# Fitting a minibinder to a PemK/MazF family toxin

The site on this bacterial PemK/MazF family toxin, from a type II toxin-antitoxin system, poses a mixed chemical problem. Hydrophobic side chains on its strands lie among charges of both signs, beside a loop with exposed backbone groups. A binder has to cover the greasy surface while accommodating its polar neighbours.

Target: MWDVVLIGFPITDLQAPKKRPAVILSSETYNENRPDVILMAITSKIRQPLEVGEAAVADWEQAGLIKPSVFKPLIATIEQNQIVRRIGAISPKDCNTLKNILHVVLDT

Starting 74-residue minibinder: GEEDEPVSQFEIELFFDAAEELFSPEQVREFRRLAREEPRKFRLFMRRVLRQVEQNGTISRKEVLEEFYRVKNQ

Here is the predicted structure of the unmutated complex.
């Protein structure tokens, strides 16, 4: 949970597939008992103004990202075998940001 | 049914990221044309590809093309 991962499409013919970062939303219990995870997209393609459900990853470098990035409310269930690797985890500040996004998007 | 299962926009974007590296521009245009013009067929194609990934952990270029033409010719 809260891990930042790189996701790719696992085609055997690729040497170095293009990968996208995402943050894991699903709990440890979910991840340990299912073949999939639930995640939210992260993107460095930032367009102003940010839309509802988008917010900056304040501590993007500590999270393992190589560029300033935003959370994007593109939520998906993805097979765990599409996780290329874990590159970090979001900071406590960014955790609070993400919880606020989920509150707004899911009206919880 | 299989054709009723959703395919997320995130998964579609991942597919095209990989496809642009593996397939000719012409082939990628064929994939995009199907997605635009026959979205139900494209979703079926994607679900079958994703099922192979789920079952086998991976899929080959050849297997992707075989599934594409199988769905397109239905």
């Amino acid at each position: 949970m809260w891990d930042v991962v790189l996701i790719g499409f696992p085609i055997t013919d690729l040497q170095a597939p293009k990968k996208r970062p995402a943050v894991i939303l699903s709990s440890e219990t979910y991840n340990e008992n299912r073949p999939d995870v639930i995640l939210m997209a992260i993107t460095s393609k930032i367009r102003q103004p940010l839309e509802v459900g988008e917010a900056a990853v304040a501590d993007w470098e500590q999270a393992g990202l190589i560029k300033p990035s935003v959370f994007k409310p593109l939520i998906a269930t993805i097979e765990q075998n599409q996780i290329v690797r874990r590159i970090g985890a979001i900071s406590p500040k960014d955790c609070n940001t993400l919880k606020n996004i989920l509150h707004v998007v899911l009206d919880t | 049914g299989e054709e009723d299962e959703p395919v997320s926009q995130f998964e579609i974007e991942l597919f095209f990221d990989a496809a642009e590296e593996l397939f000719s521009p012409e082939q990628v245009r064929e994939f995009r044309r199907l997605a635009r013009e026959e979205p139900r067929k494209f979703r079926l194609f994607m679900r079958r590809v994703l099922r192979q990934v789920e079952q086998n952990g991976t899929i080959s270029r050849k297997e992707v093309l075989e599934e594409f033409y199988r769905v397109k010719n239905q």

Every structure here is a computed model, and every verdict on binding is a prediction drawn from such models, not a measurement. Each mutant is made from the parent, the best design so far.

## 1. S8E/F10V/L22M

On binder helix 1, F10 lies against target I7, L39, A41, L74, A76 and I78, and L22 against target I11, D13 and L14. The binder's loop residue S8 grazes target A76. This set is predicted to underperform the parent. No reliable pose emerges, so the contacts cannot say which edit is responsible.

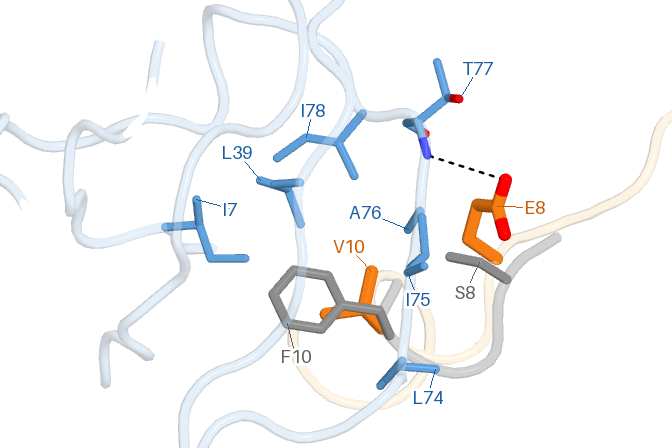
F10V and S8E near target I7, L74, A76 and I78, with old side chains gray, new ones orange and target residues blue. In every panel, a dashed line is a polar contact in that particular model; a bond that most other predictions lack is treated as absent in the text.

## 2. L22A

Here only binder L22 changes, where it meets target I11, D13 and L14. The edit is predicted to make the binder more potent, and this mutant becomes the parent. Alanine keeps target I11 and L14 but leaves D13, while binder I59 gains target I11 and binder T58 loses some loop contacts. A smaller side chain may let the target loop settle more comfortably.

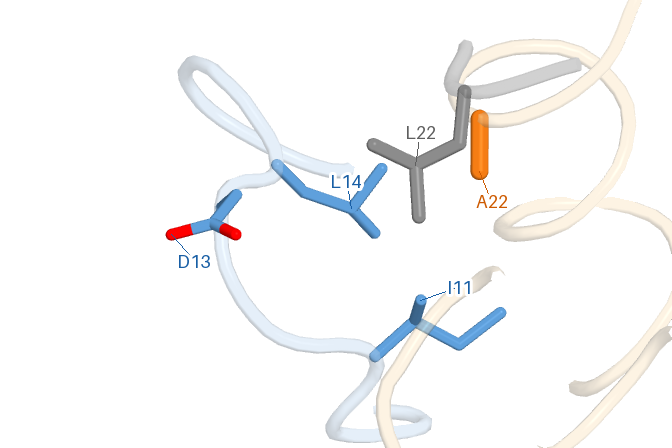
L22A beside target I11, D13 and L14.

## 3. V49L/E54S/K72L

On binder helix 3, V49 touches target F9 and E54 sits against the like-charged target E79. K72, on binder helix 4, has no lasting contact. This mutant is a stronger predicted hit, and all three edits carry forward. L49 stays on F9, S54 hydrogen-bonds to E79, and binder E11 gains a hydrogen bond to target Q82. Relief of charge repulsion is a plausible reason, though no edit is isolated.

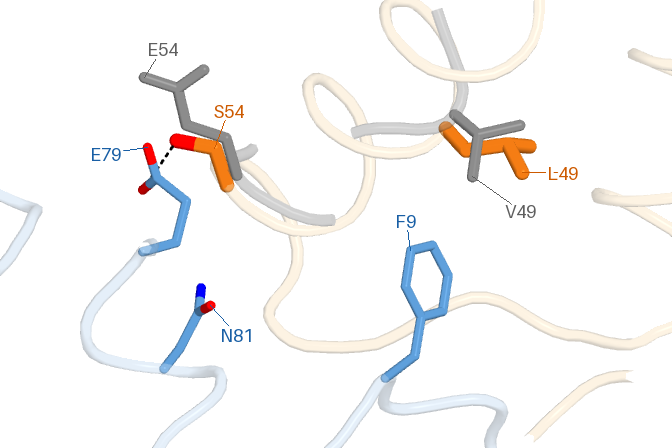
E54S and V49L with target F9, E79 and N81.

## 4. V53I

Binder V53, on helix 3, touches target F9 and P10, and its backbone hydrogen-bonds to target N81. With isoleucine, the binder is predicted to be about as tight as the parent, which stays. All three contacts persist, so the extra carbon seems to fit without adding much.

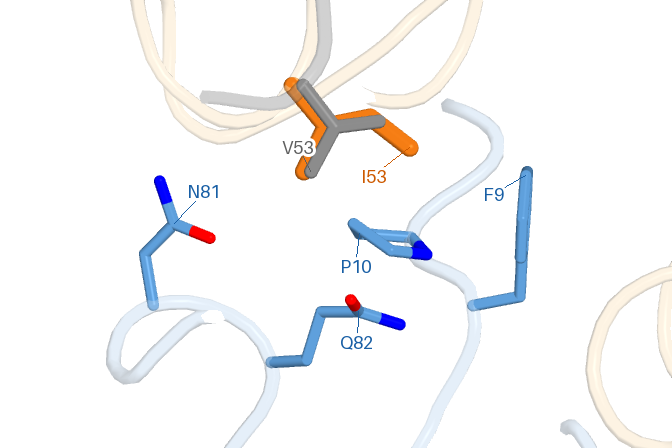
V53I among target F9, P10, N81 and Q82.

## 5. F10I/E21V/G57F

Binder F10 spans the hydrophobic patch, E21 meets target P17 and the backbone of target K18, and the binder's loop residue G57 brushes target P10 and N81. The set's predicted standing is below the parent. I10 reaches only target L74 and A76, V21 loses the hydrogen bond, and F57 leans on N81. Any of these could contribute.

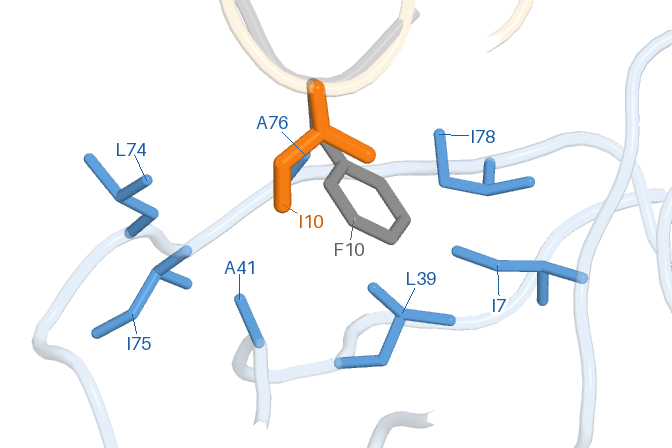
F10I with target I7, L39, L74, A76 and I78.

## 6. E11D

Binder E11, on helix 1, rests on target I78 and hydrogen-bonds to target Q82. Shortening it is expected to leave the binder less potent than the parent. Aspartate only skims both partners. Since the charge is unchanged, reach probably matters here.

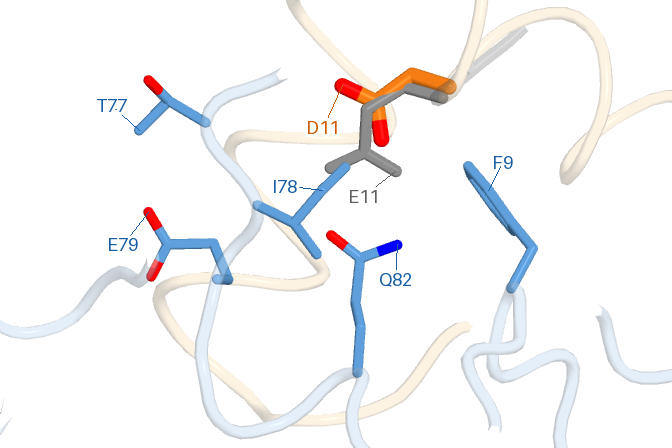
E11D near target F9, T77, I78 and Q82.

## 7. E11D/E21I/V53I

In the parent, E11 engages target I78 and Q82, E21 target P17 and K18, and V53 target F9, P10 and N81. The triple mutant is a weaker predicted hit. D11 does bond to Q82 this time but still lacks the I78 packing, while I21 touches target L14 and P17 without a hydrogen bond. E11D is unfavourable alone and may suffice to explain the result.

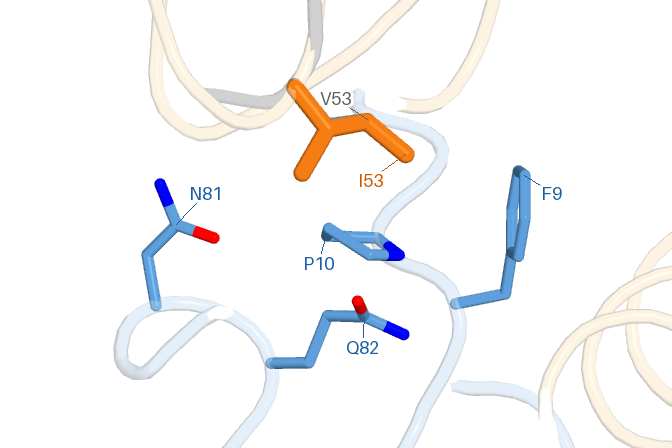
V53I beside target F9, P10, N81 and Q82.

## 8. G57L

The edit under evaluation puts leucine at the binder's loop glycine, which lightly touches target P10 and N81. Predicted binding is far looser than the parent's. L57 presses on N81, while binder E11 loses its bond to target Q82 and binder L14 loses target G8. The loop may need glycine's small size or backbone freedom, which also fits the mutant containing G57F.

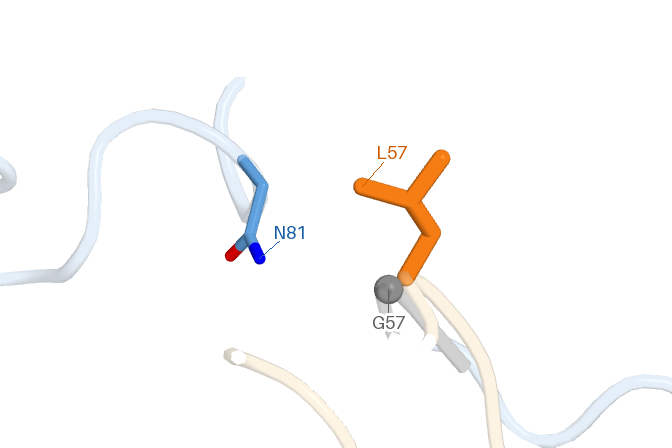
G57L next to target N81.

## 9. Q9G/F10V/A18S

Along binder helix 1, Q9 grazes target L74, F10 covers the hydrophobic patch, and A18 touches target I11. Together the edits are predicted to roughly match the parent, and are not kept. G9 makes no steady contact and V10 retains only target A76 and I78, but S18 adds packing and a backbone hydrogen bond with target F9. Gains and losses may cancel.

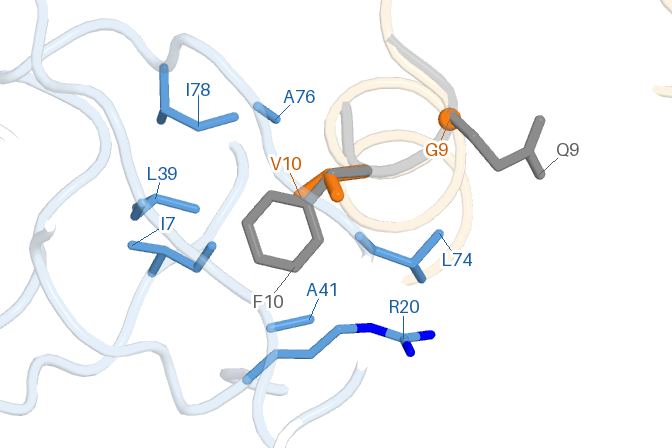
F10V and Q9G with target I7, R20, L74, A76 and I78.

## 10. T58K

The binder's loop residue T58 rests on target T12. Lysine is expected to leave the binder about equally potent, so the parent stays. K58 keeps the same contact, suggesting that it does not depend on threonine.

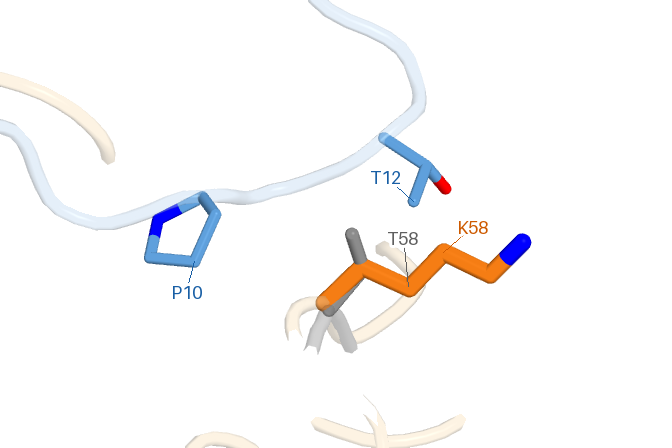
T58K near target P10 and T12.

## 11. I59A

The binder's loop residue I59 forms backbone-to-backbone hydrogen bonds with target P10 and T12 and lies against target I11. The alanine mutant is a weaker hit than the parent in the prediction. Those backbone bonds survive, but the I11 contact goes, as does binder E11's bond to target Q82. The backbone pairing apparently benefits from hydrophobic support.

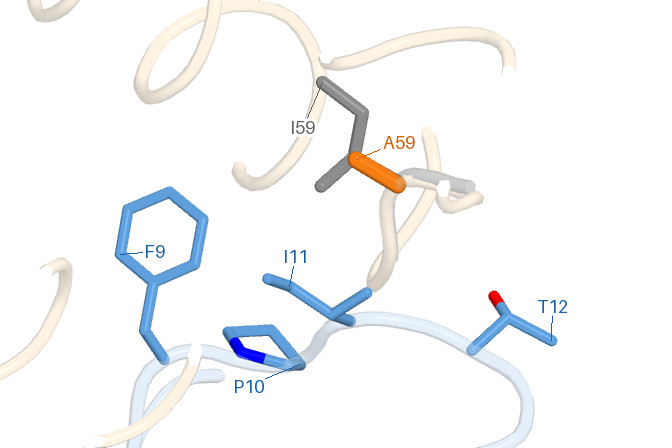
I59A along target F9, P10, I11 and T12.

## 12. S8Q

Binder S8, just before helix 1, makes only glancing contact with target A76. With glutamine, modelled binding is about as tight as before, and the parent is retained. Q8 lies against target A76 and T77 and hydrogen-bonds to the T77 backbone. The contacts do not explain why this brings no clear gain.

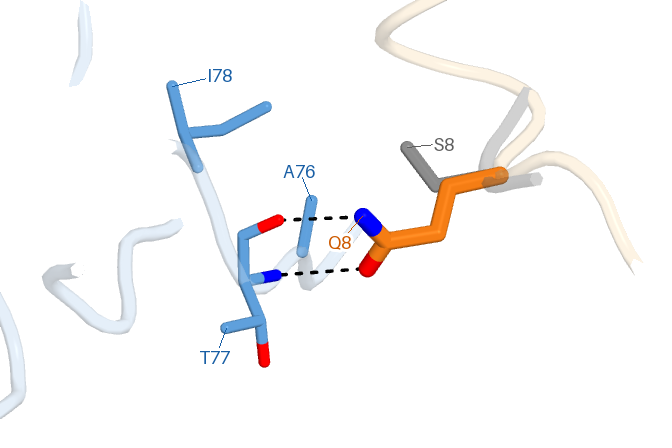
S8Q beside target A76, T77 and I78.

## 13. F10L

Binder F10 contacts target I7, R20, L39, A41, L74, A76 and I78. Leucine is predicted to outperform it, and this mutant becomes the parent. L10 touches only I7, L74 and A76, while binder E21 shifts to target L14 and the backbone of target A16. The smaller footprint does not itself explain the gain. Leucine may seat the helix better while still reaching I7, which neither isoleucine nor valine does in the earlier poses.

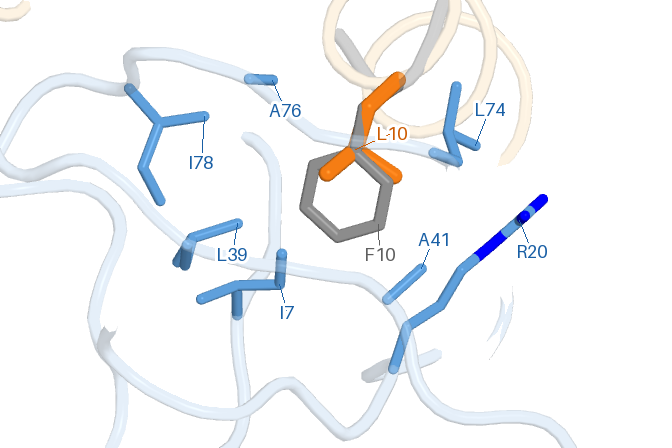
F10L among target I7, R20, L39, A41, L74, A76 and I78.

## 14. E20R

E20, on binder helix 1, has no regular partner on the target. Reversing its charge leaves predicted potency about equal, and the edit is not kept. R20 of the binder approaches the like-charged target K18, but these flexible side chains may be screened by solvent.

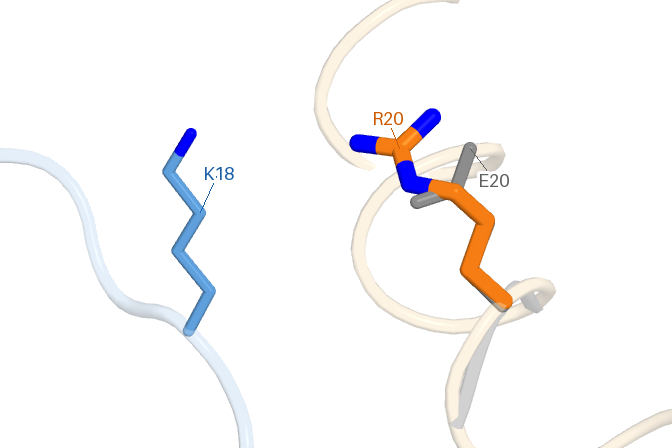
E20R near target K18.

## 15. S54D

Binder S54 hydrogen-bonds to target E79 and, through its backbone, to target N81. The binder with aspartate is a weaker predicted hit than the parent. The backbone bond remains, but a carboxylate again faces E79 in place of a hydrogen-bond donor. This supports the repulsion inferred for the original glutamate.

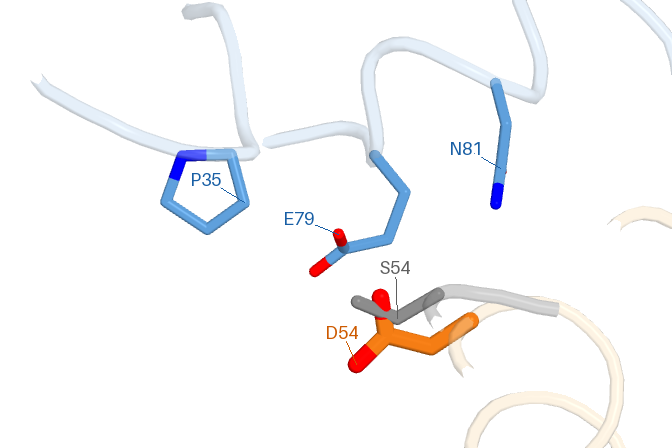
S54D with target P35, E79 and N81.

## 16. T58S

This edit removes a methyl group from binder T58, which sits against target T12. The result is predicted to bind about as tightly as the parent, which stays. S58 touches target P10 instead. As with lysine, the position appears tolerant.

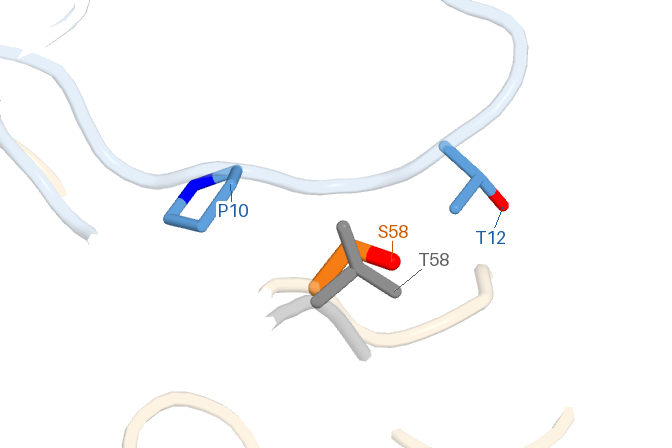
T58S beside target P10 and T12.

## 17. E11R/D17G/I59P

Binder E11 engages target I78 and Q82. Further along helix 1, D17 touches target K18 and forms a salt bridge with target R20, while binder I59 pairs with the target loop. The set is predicted to underperform the parent by a wide margin, and no dependable pose is found. Arginine reverses a charge, glycine removes a salt-bridging group, and proline lacks a backbone NH, but their effects cannot be separated.

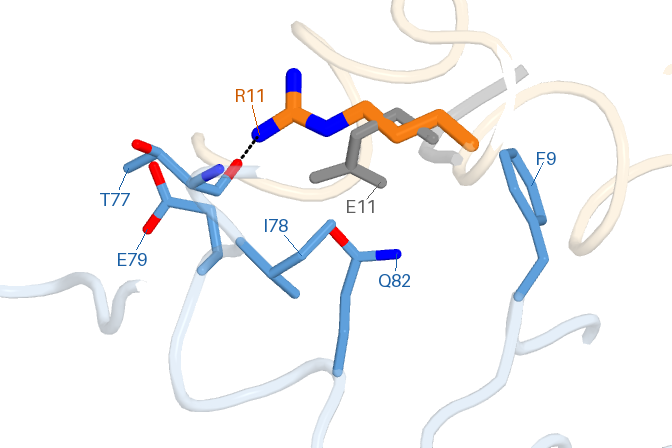
E11R near target F9, I78, E79 and Q82.

## What this target wants

The best design is mutant 13, carrying F10L/L22A/V49L/E54S/K72L. It is predicted to bind far better than the start, with a confidently modelled interface.

Final sequence: GEEDEPVSQLEIELFFDAAEEAFSPEQVREFRRLAREEPRKFRLFMRRLLRQVSQNGTISRKEVLEEFYRVLNQ

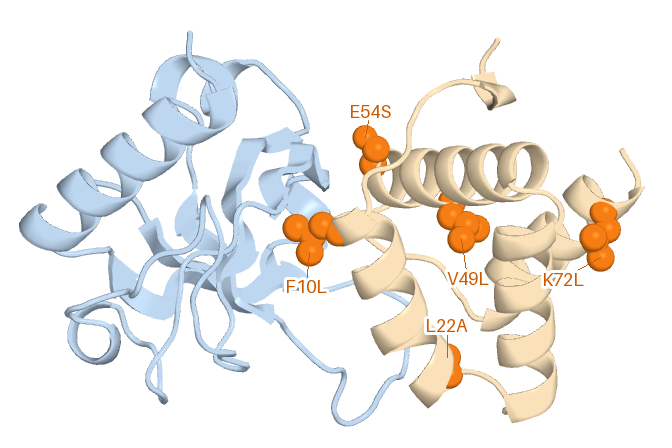
The final complex, with the target pale blue, the binder pale orange and side chains that differ from the start as orange spheres.

On binder helix 1, the predictions favour leucine at 10 against target I7, L74 and A76, glutamate at 11 to reach target I78 and Q82, and a small alanine at 22. Binder E13 and D17 pair with target R20, binder L14 covers target I7, and binder F15, A18, L49, L50 and V53 surround target F9, though most of these are not tested individually.

Beyond helix 1, they favour a neutral hydrogen-bond donor at binder 54 facing target E79, glycine at 57, and isoleucine at 59, which combines backbone pairing with packing on target I11. Binder positions 8, 20, 53 and 58 tolerate the single edits tried. The changes to avoid, by these predictions, are a shorter acid at 11, a negative charge at 54, bulk at 57 and loss of the hydrophobic side chain at 59.